# Substitutions in a minibinder against a Bowmanella N-acetyltransferase

Target, an N-acetyltransferase from Bowmanella: MSIILRAAKPQDAALLSSLALRAKAHWAYSADFMASVEAELTVSSAQLANSDWLCQVAICRGDIVGYALLDTKNPVRWILDAMFVEPKMMGHGVGRRLMAWVKTSMQQKQCLELLIASDPNAESFYLRMGAERIGETPSDSIAGRVLPLLRIKEAADAVE

Starting binder, 90 residues: SEMEALLREIFEAFDLTEEQREKVREAMREIEREYLRYSDEGEASLWERLKSRILLARLLRYVFREAFRDEGGGEEEIERKSREFLDRLQ

The two are predicted to dock like this:
Amino acid sequence: MSIILRAAKPQDAALLSSLALRAKAHWAYSADFMASVEAELTVSSAQLANSDWLCQVAICRGDIVGYALLDTKNPVRWILDAMFVEPKMMGHGVGRRLMAWVKTSMQQKQCLELLIASDPNAESFYLRMGAERIGETPSDSIAGRVLPLLRIKEAADAVE
Amino acid sequence: SEMEALLREIFEAFDLTEEQREKVREAMREIEREYLRYSDEGEASLWERLKSRILLARLLRYVFREAFRDEGGGEEEIERKSREFLDRLQ
């Protein structure tokens, strides 16, 4: 099964927003919870056109099956704002391919660290990708909820 | 400090208003503060990494964007100023 990566285009925004909702709902969250996080899961065309946001999509058989969105406004510490995989494609290496793109991008731009405020259901995936848990951070969308805060450090053998 | 030395170079290279200079100072302090919040490495490691042309270019874009945020300058102007500074450092 062939997975092709490419940069997101502004016109992908609606498809990515829908994908994020489907992927989040996979974990059997309540309807009230899903309504509370809908804004946080929305990707805009303006965001995708902005050079401070790097977004890669994964394509299989012509369909977008995953994406990763990086907030790169801080030059030394990026945020993985979103990573979602189509539920039917989970377990087929899409997330690993997108994380490889994330790490390559950090190396190419000499970013020192990546922060991830992880859904608890995704924490083990990020740990397998080399993240370490460094604490907790408040949820942006749900008062009182805290999320695992994870970090991926760029390798010590940085390119000069 | 090493941050102050870089600020001096930026302020010598560009004719910034005092308001713009304060915005640049604040932007750089925030970068340093965020770096040190979770890092085992000292501020010297941060500023040593920032000597690379690639990372310095990204830093300059960030701080100039903060300095000119309220003045309506576009991304093209920010990129031009950043490149001019980097060329002076050759």

The target site comprised a loop and strand spanning T72 to W78, the segment from Q108 to L115, and nearby residues including I134, L149 and R151. The binder met it with helix 2 (I31, E34, Y35, Y38), helix 3 (L46, R49), the loop residue S52 and helix 4 (I54, L55, R58, Y62, R65).

All structures and binding effects described here were computed, not measured. Each step introduced substitutions into the parent, the best binder up to that point.

## Step 1: I31Y, Y35E, Y38Q

I31→Y, Y35→E and Y38→Q together were predicted to diminish binding. In the parent, these helix 2 residues packed against target P75, L112, I134 and L149. The variant had no reliable binding pose, possibly because two aromatic rings gave way to polar groups.

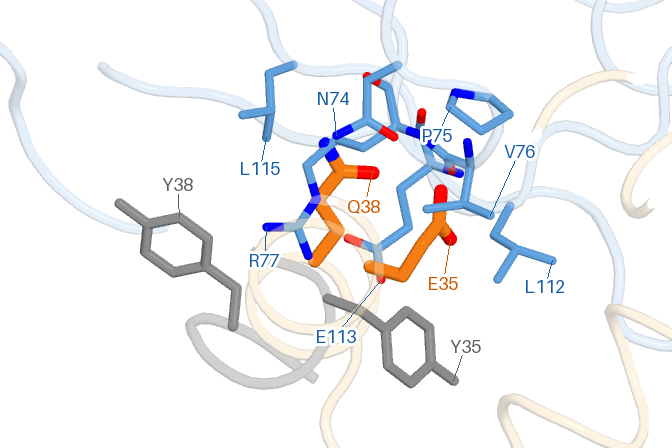
Y38→Q and Y35→E overlaid on the parent's pose near target R77, L112 and L115, with old side chains gray, new ones orange and target residues blue. Throughout, dashed lines are the polar contacts of just the one model drawn; only those that persist from model to model count as bonds in the text.

## Step 2: R58V, E75D

With R58→V and E75→D, predicted binding was weaker. Binder R58 had hydrogen-bonded to the backbone of target T72 and lain against W78 and K109, whereas E75, in helix 5, had no lasting contact. The variant could not be placed with confidence, and neither change could be singled out.

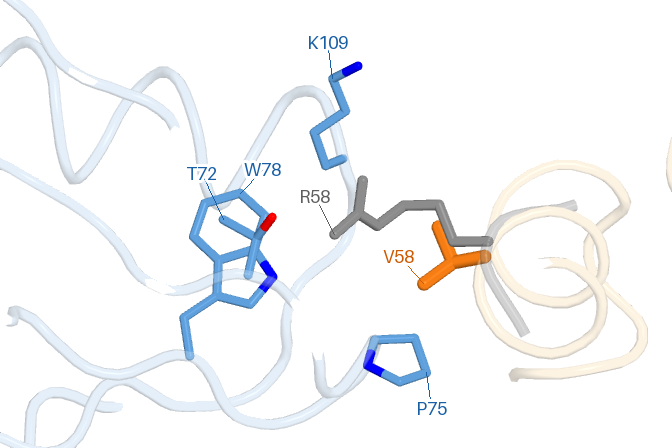
R58→V overlaid on the parent's pose, with target T72, P75, W78 and K109.

## Step 3: K81R

K81→R lowered predicted affinity and left the pose uncertain. This helix 5 position made no steady contact with the target and kept its charge, so the contacts offered no explanation.

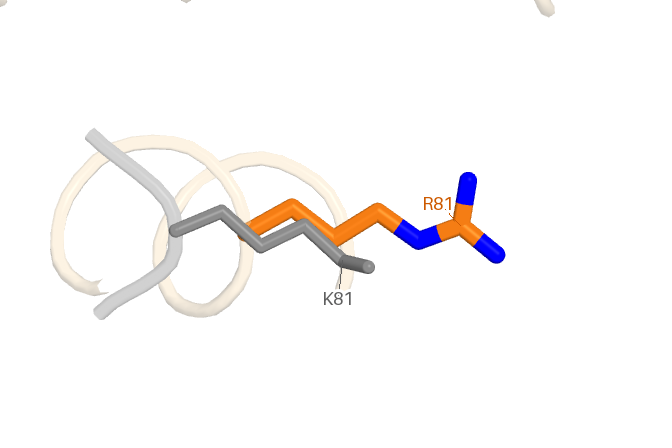
K81→R, with no target residue near enough to draw.

## Step 4: R37K, L50D, I54S

The variant carrying R37→K, L50→D and I54→S was predicted to bind more weakly. Binder I54 had packed against target K109 and Q110, L50 had grazed V76, and R37 had no stable partner. No dependable pose emerged, perhaps because two nonpolar side chains at the interface became polar.

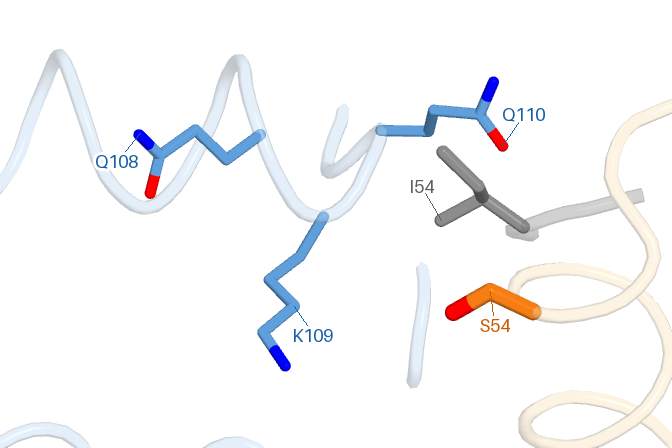
I54→S beside target Q108, K109 and Q110.

## Step 5: R37W, R49Y, R65N

Combining R37→W, R49→Y and R65→N was predicted to be damaging. Binder R49 had rested on target L112, and R65 had formed a salt bridge with target D52, which neutral asparagine cannot do. With the pose unresolved, each substitution's share remained unknown.

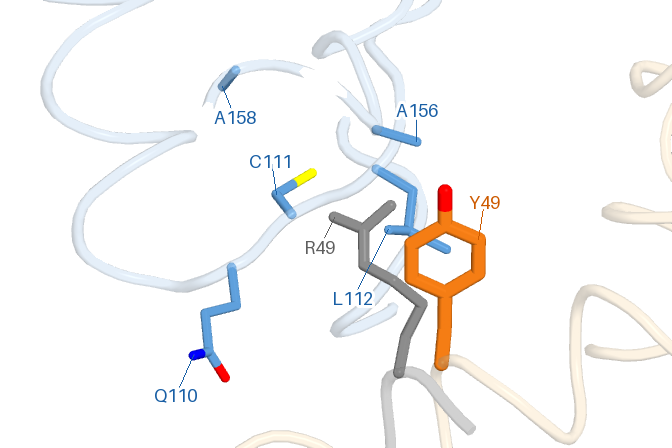
R49→Y near target Q110, C111 and L112.

## Step 6: S39Y, R49M, I54Q

Predicted affinity was lower with S39→Y, R49→M and I54→Q. The small loop residue S39 had only brushed target R77 and R151, while binder R49 and I54 lay along target K109, Q110 and L112. Crowding by tyrosine or poorer packing could have contributed, but there was no trustworthy pose to inspect.

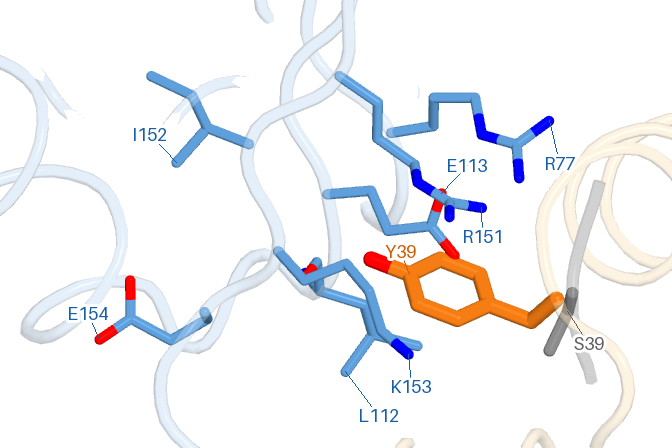
S39→Y overlaid on the parent's pose, near target R77, E113 and R151.

## Step 7: I31F, L46M, R61M

I31→F, L46→M and R61→M weakened predicted binding. Binder I31 and L46 had packed on target P75 and V76, respectively, and R61 had skimmed S51. Although the new side chains were all nonpolar, the pose became uncertain, suggesting that shape might matter as well.

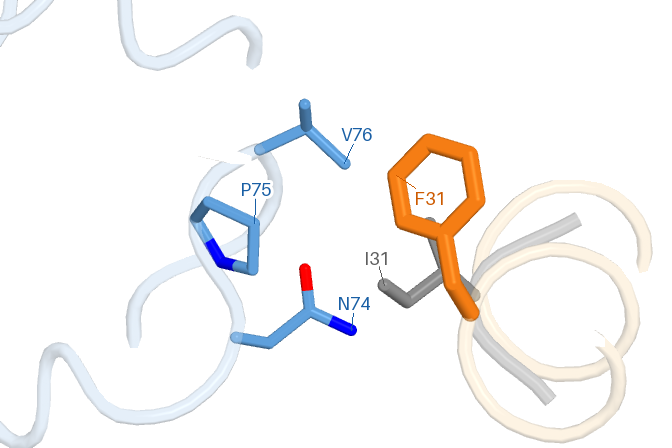
I31→F beside target N74, P75 and V76.

## Step 8: Y38D, L50K

Y38→D with L50→K was predicted to diminish binding. Binder Y38 had covered target I134 and L149 and made a backbone hydrogen bond with R151, while L50 lay at the edge of V76. Charged groups would plausibly suit these nonpolar surfaces poorly, though the model gave no firm pose.

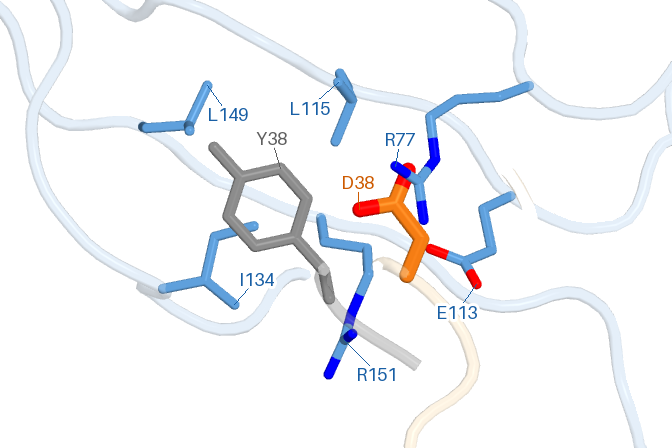
Y38→D overlaid on the parent's pose, with target L115, I134, L149 and R151.

## Step 9: R58N

R58→N was predicted to be tolerated, with little change in binding, and the parent was retained. Asparagine gave up the hydrogen bond to target T72 and the packing on W78, only grazing P75 and K109, while binder I31 gained contact with V76. Removing a positive charge beside target K109 may have offset the losses.

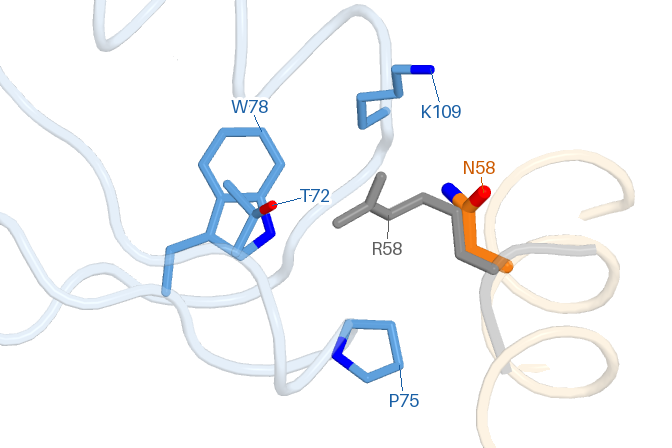
R58→N with target T72, P75, W78 and K109.

## Step 10: E34D

E34→D was predicted to boost binding and was carried forward. Aspartate kept the salt bridge and backbone hydrogen bond with target R77 and added a hydrogen bond to N74. Binder Y35 gained packing on target V76 and E113, while Y62 lost K73. The shorter acid may have drawn helix 2 into a closer fit.

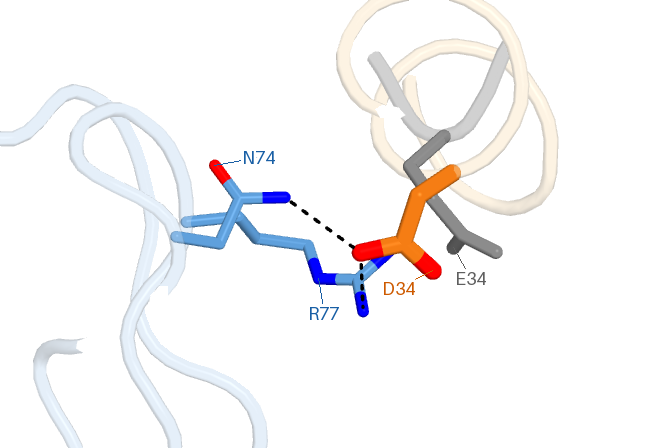
E34→D with target N74 and R77.

## Step 11: I31E, S52T, D87E

I31→E, S52→T and D87→E left predicted affinity about the same and were not kept. Binder E31 exchanged packing on target P75 for a hydrogen bond to N74 and a salt bridge with R77. T52 preserved the hydrogen bond to target Q110, and position 87 stayed out of contact.

The pose shifted: binder E43 paired with target K153, L59 packed on P75 and Y62 regained K73, but D34 lost N74 and Y35 lost V76 and L112. Gains and losses apparently balanced.

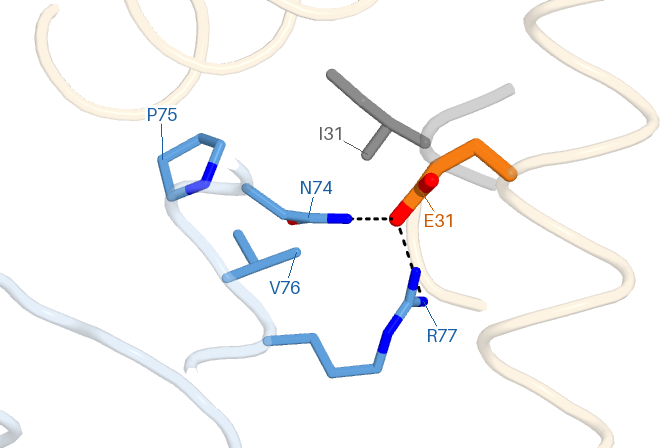
I31→E with target N74, P75, V76 and R77.

## Step 12: I54S

With I54→S alone, predicted binding was weaker. Serine scarcely reached target K109 and Q110, where isoleucine had packed, and binder Y35 lost contact with target E113. These long polar target residues have nonpolar stems, which probably favored the bulkier hydrocarbon partner.

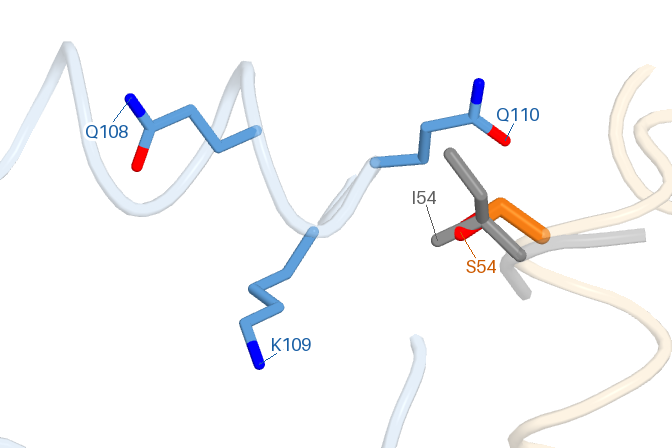
I54→S with target Q108, K109 and Q110.

## Step 13: S52N, L59F

The variant with S52→N and L59→F was predicted to bind much more tightly and became the parent. Binder N52 packed against target Q110, where serine had hydrogen-bonded, and F59 settled onto P75, which leucine had hardly reached. Binder R58 gained packing on target W78, while Y35 lost E113. Aromatic rings stack well on proline, making F59 a plausible contributor, but the substitutions were not tested separately.

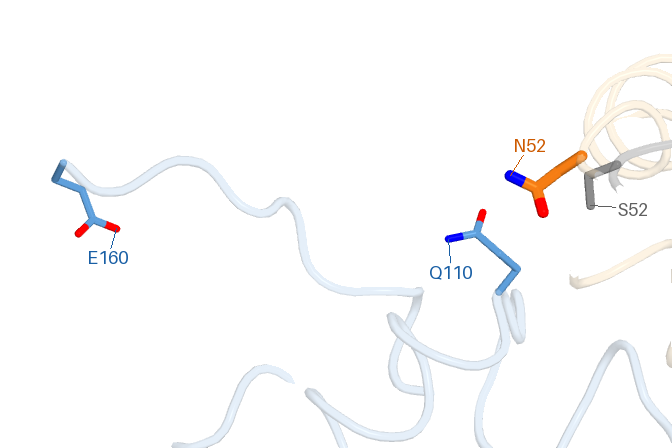
S52→N with target Q110 and E160.

## Step 14: I31Q, R49A

Predicted affinity was far lower with I31→Q and R49→A, and no convincing pose remained. In the parent, I31 packed on target P75 and V76, and R49 on L112. Making one polar and truncating the other may have undermined both patches.

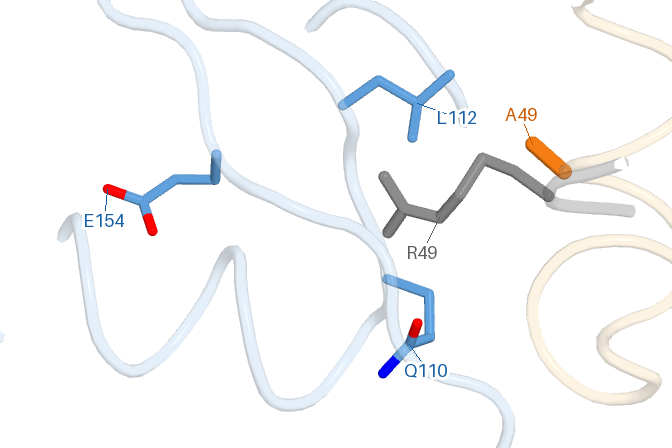
R49→A near target Q110, L112 and E154.

## Step 15: I31V, R49K

I31→V with R49→K was predicted to diminish binding. Binder K49 still packed on target L112, whereas the smaller V31 kept V76 but lost P75. That gap was a possible cause, although an effect of the lysine could not be excluded.

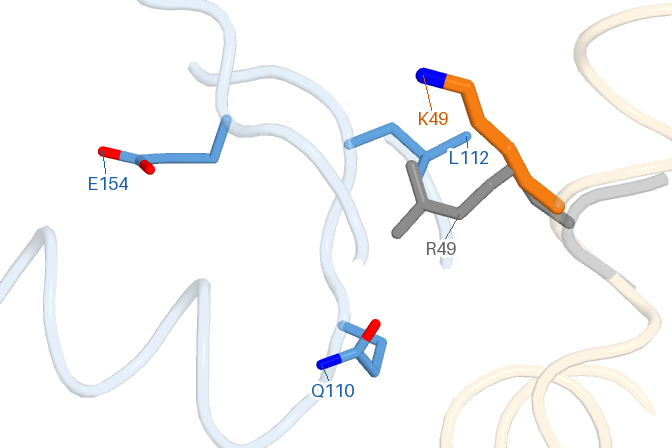
R49→K near target Q110, L112 and E154.

## Step 16: K23R, E32M, G74S

K23→R, E32→M and G74→S were jointly predicted to be advantageous and were adopted. None of these binder positions, two in helix 2 and one in a loop, touched the target consistently before or after. The contacts did not explain the gain, which may have arisen within the binder's own fold.

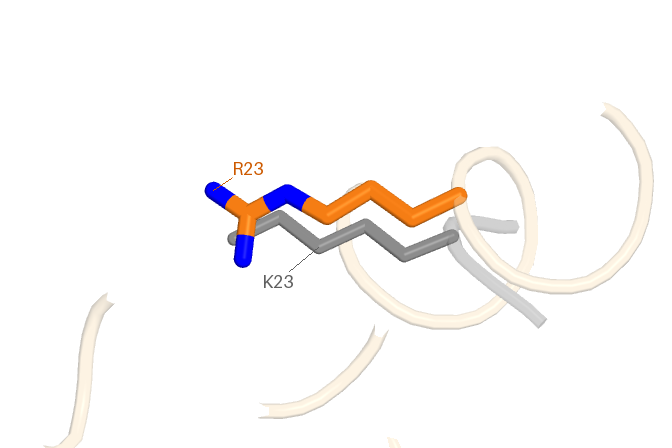
K23→R, with no target residue within drawing range.

## Step 17: R37N

R37→N made predicted binding much weaker and left no reliable pose. Binder R37 had no persistent target contact, so the cause was unclear. Asparagine is a poorer helix former than arginine and might have unsettled helix 2.

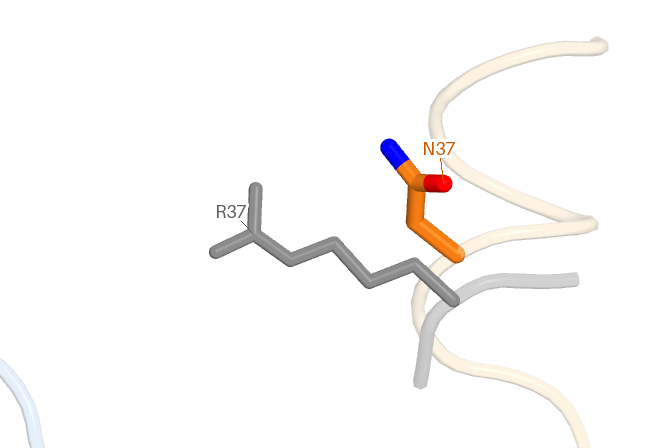
R37→N, with no target residue close enough to show.

## Final design and the target's preferences

The best design came from step 16 and carried K23→R, E32→M, E34→D, S52→N, L59→F and G74→S. It had a confidently modelled interface and far higher predicted affinity than the start.

Final binder: SEMEALLREIFEAFDLTEEQRERVREAMREIMRDYLRYSDEGEASLWERLKNRILLARFLRYVFREAFRDEGGSEEEIERKSREFLDRLQ

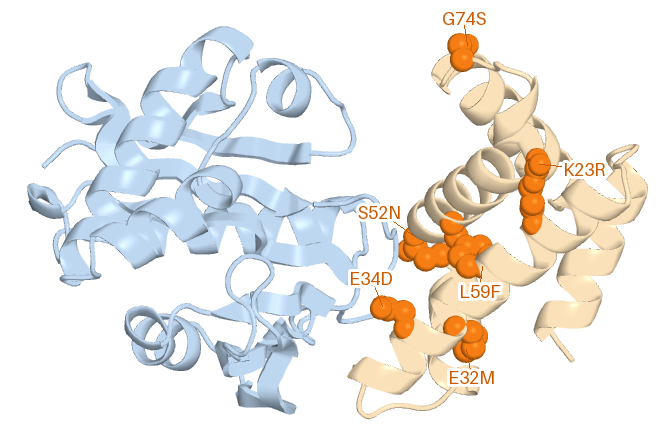
The final complex, with the target pale blue, the binder pale orange and side chains differing from the start as orange spheres.

The predictions favored nonpolar and aromatic cover for target P75 and V76, supplied by binder I31, Y35, L46, L55, F59 and Y62. Binder Y38 covered target L115 and L149, while N52 and the bulky I54 met the K109–Q110 segment. Binder R58 also lay against target P75, W78 and K109, although asparagine had been tolerated there in the starting design.

Among polar contacts, the clearest predicted preference was for a short acid at binder position 34, engaging target N74 and R77. In the final model, binder D40 also paired with target R151 and K153, R49 with E154, and R65 with D52.

The predictions argued against serine at binder position 54 and, for reasons the contacts did not reveal, against R37→N and K81→R. They also disfavored replacing Y35 or Y38 with polar residues, or shrinking I31 and R49, though that evidence came only from combined substitutions.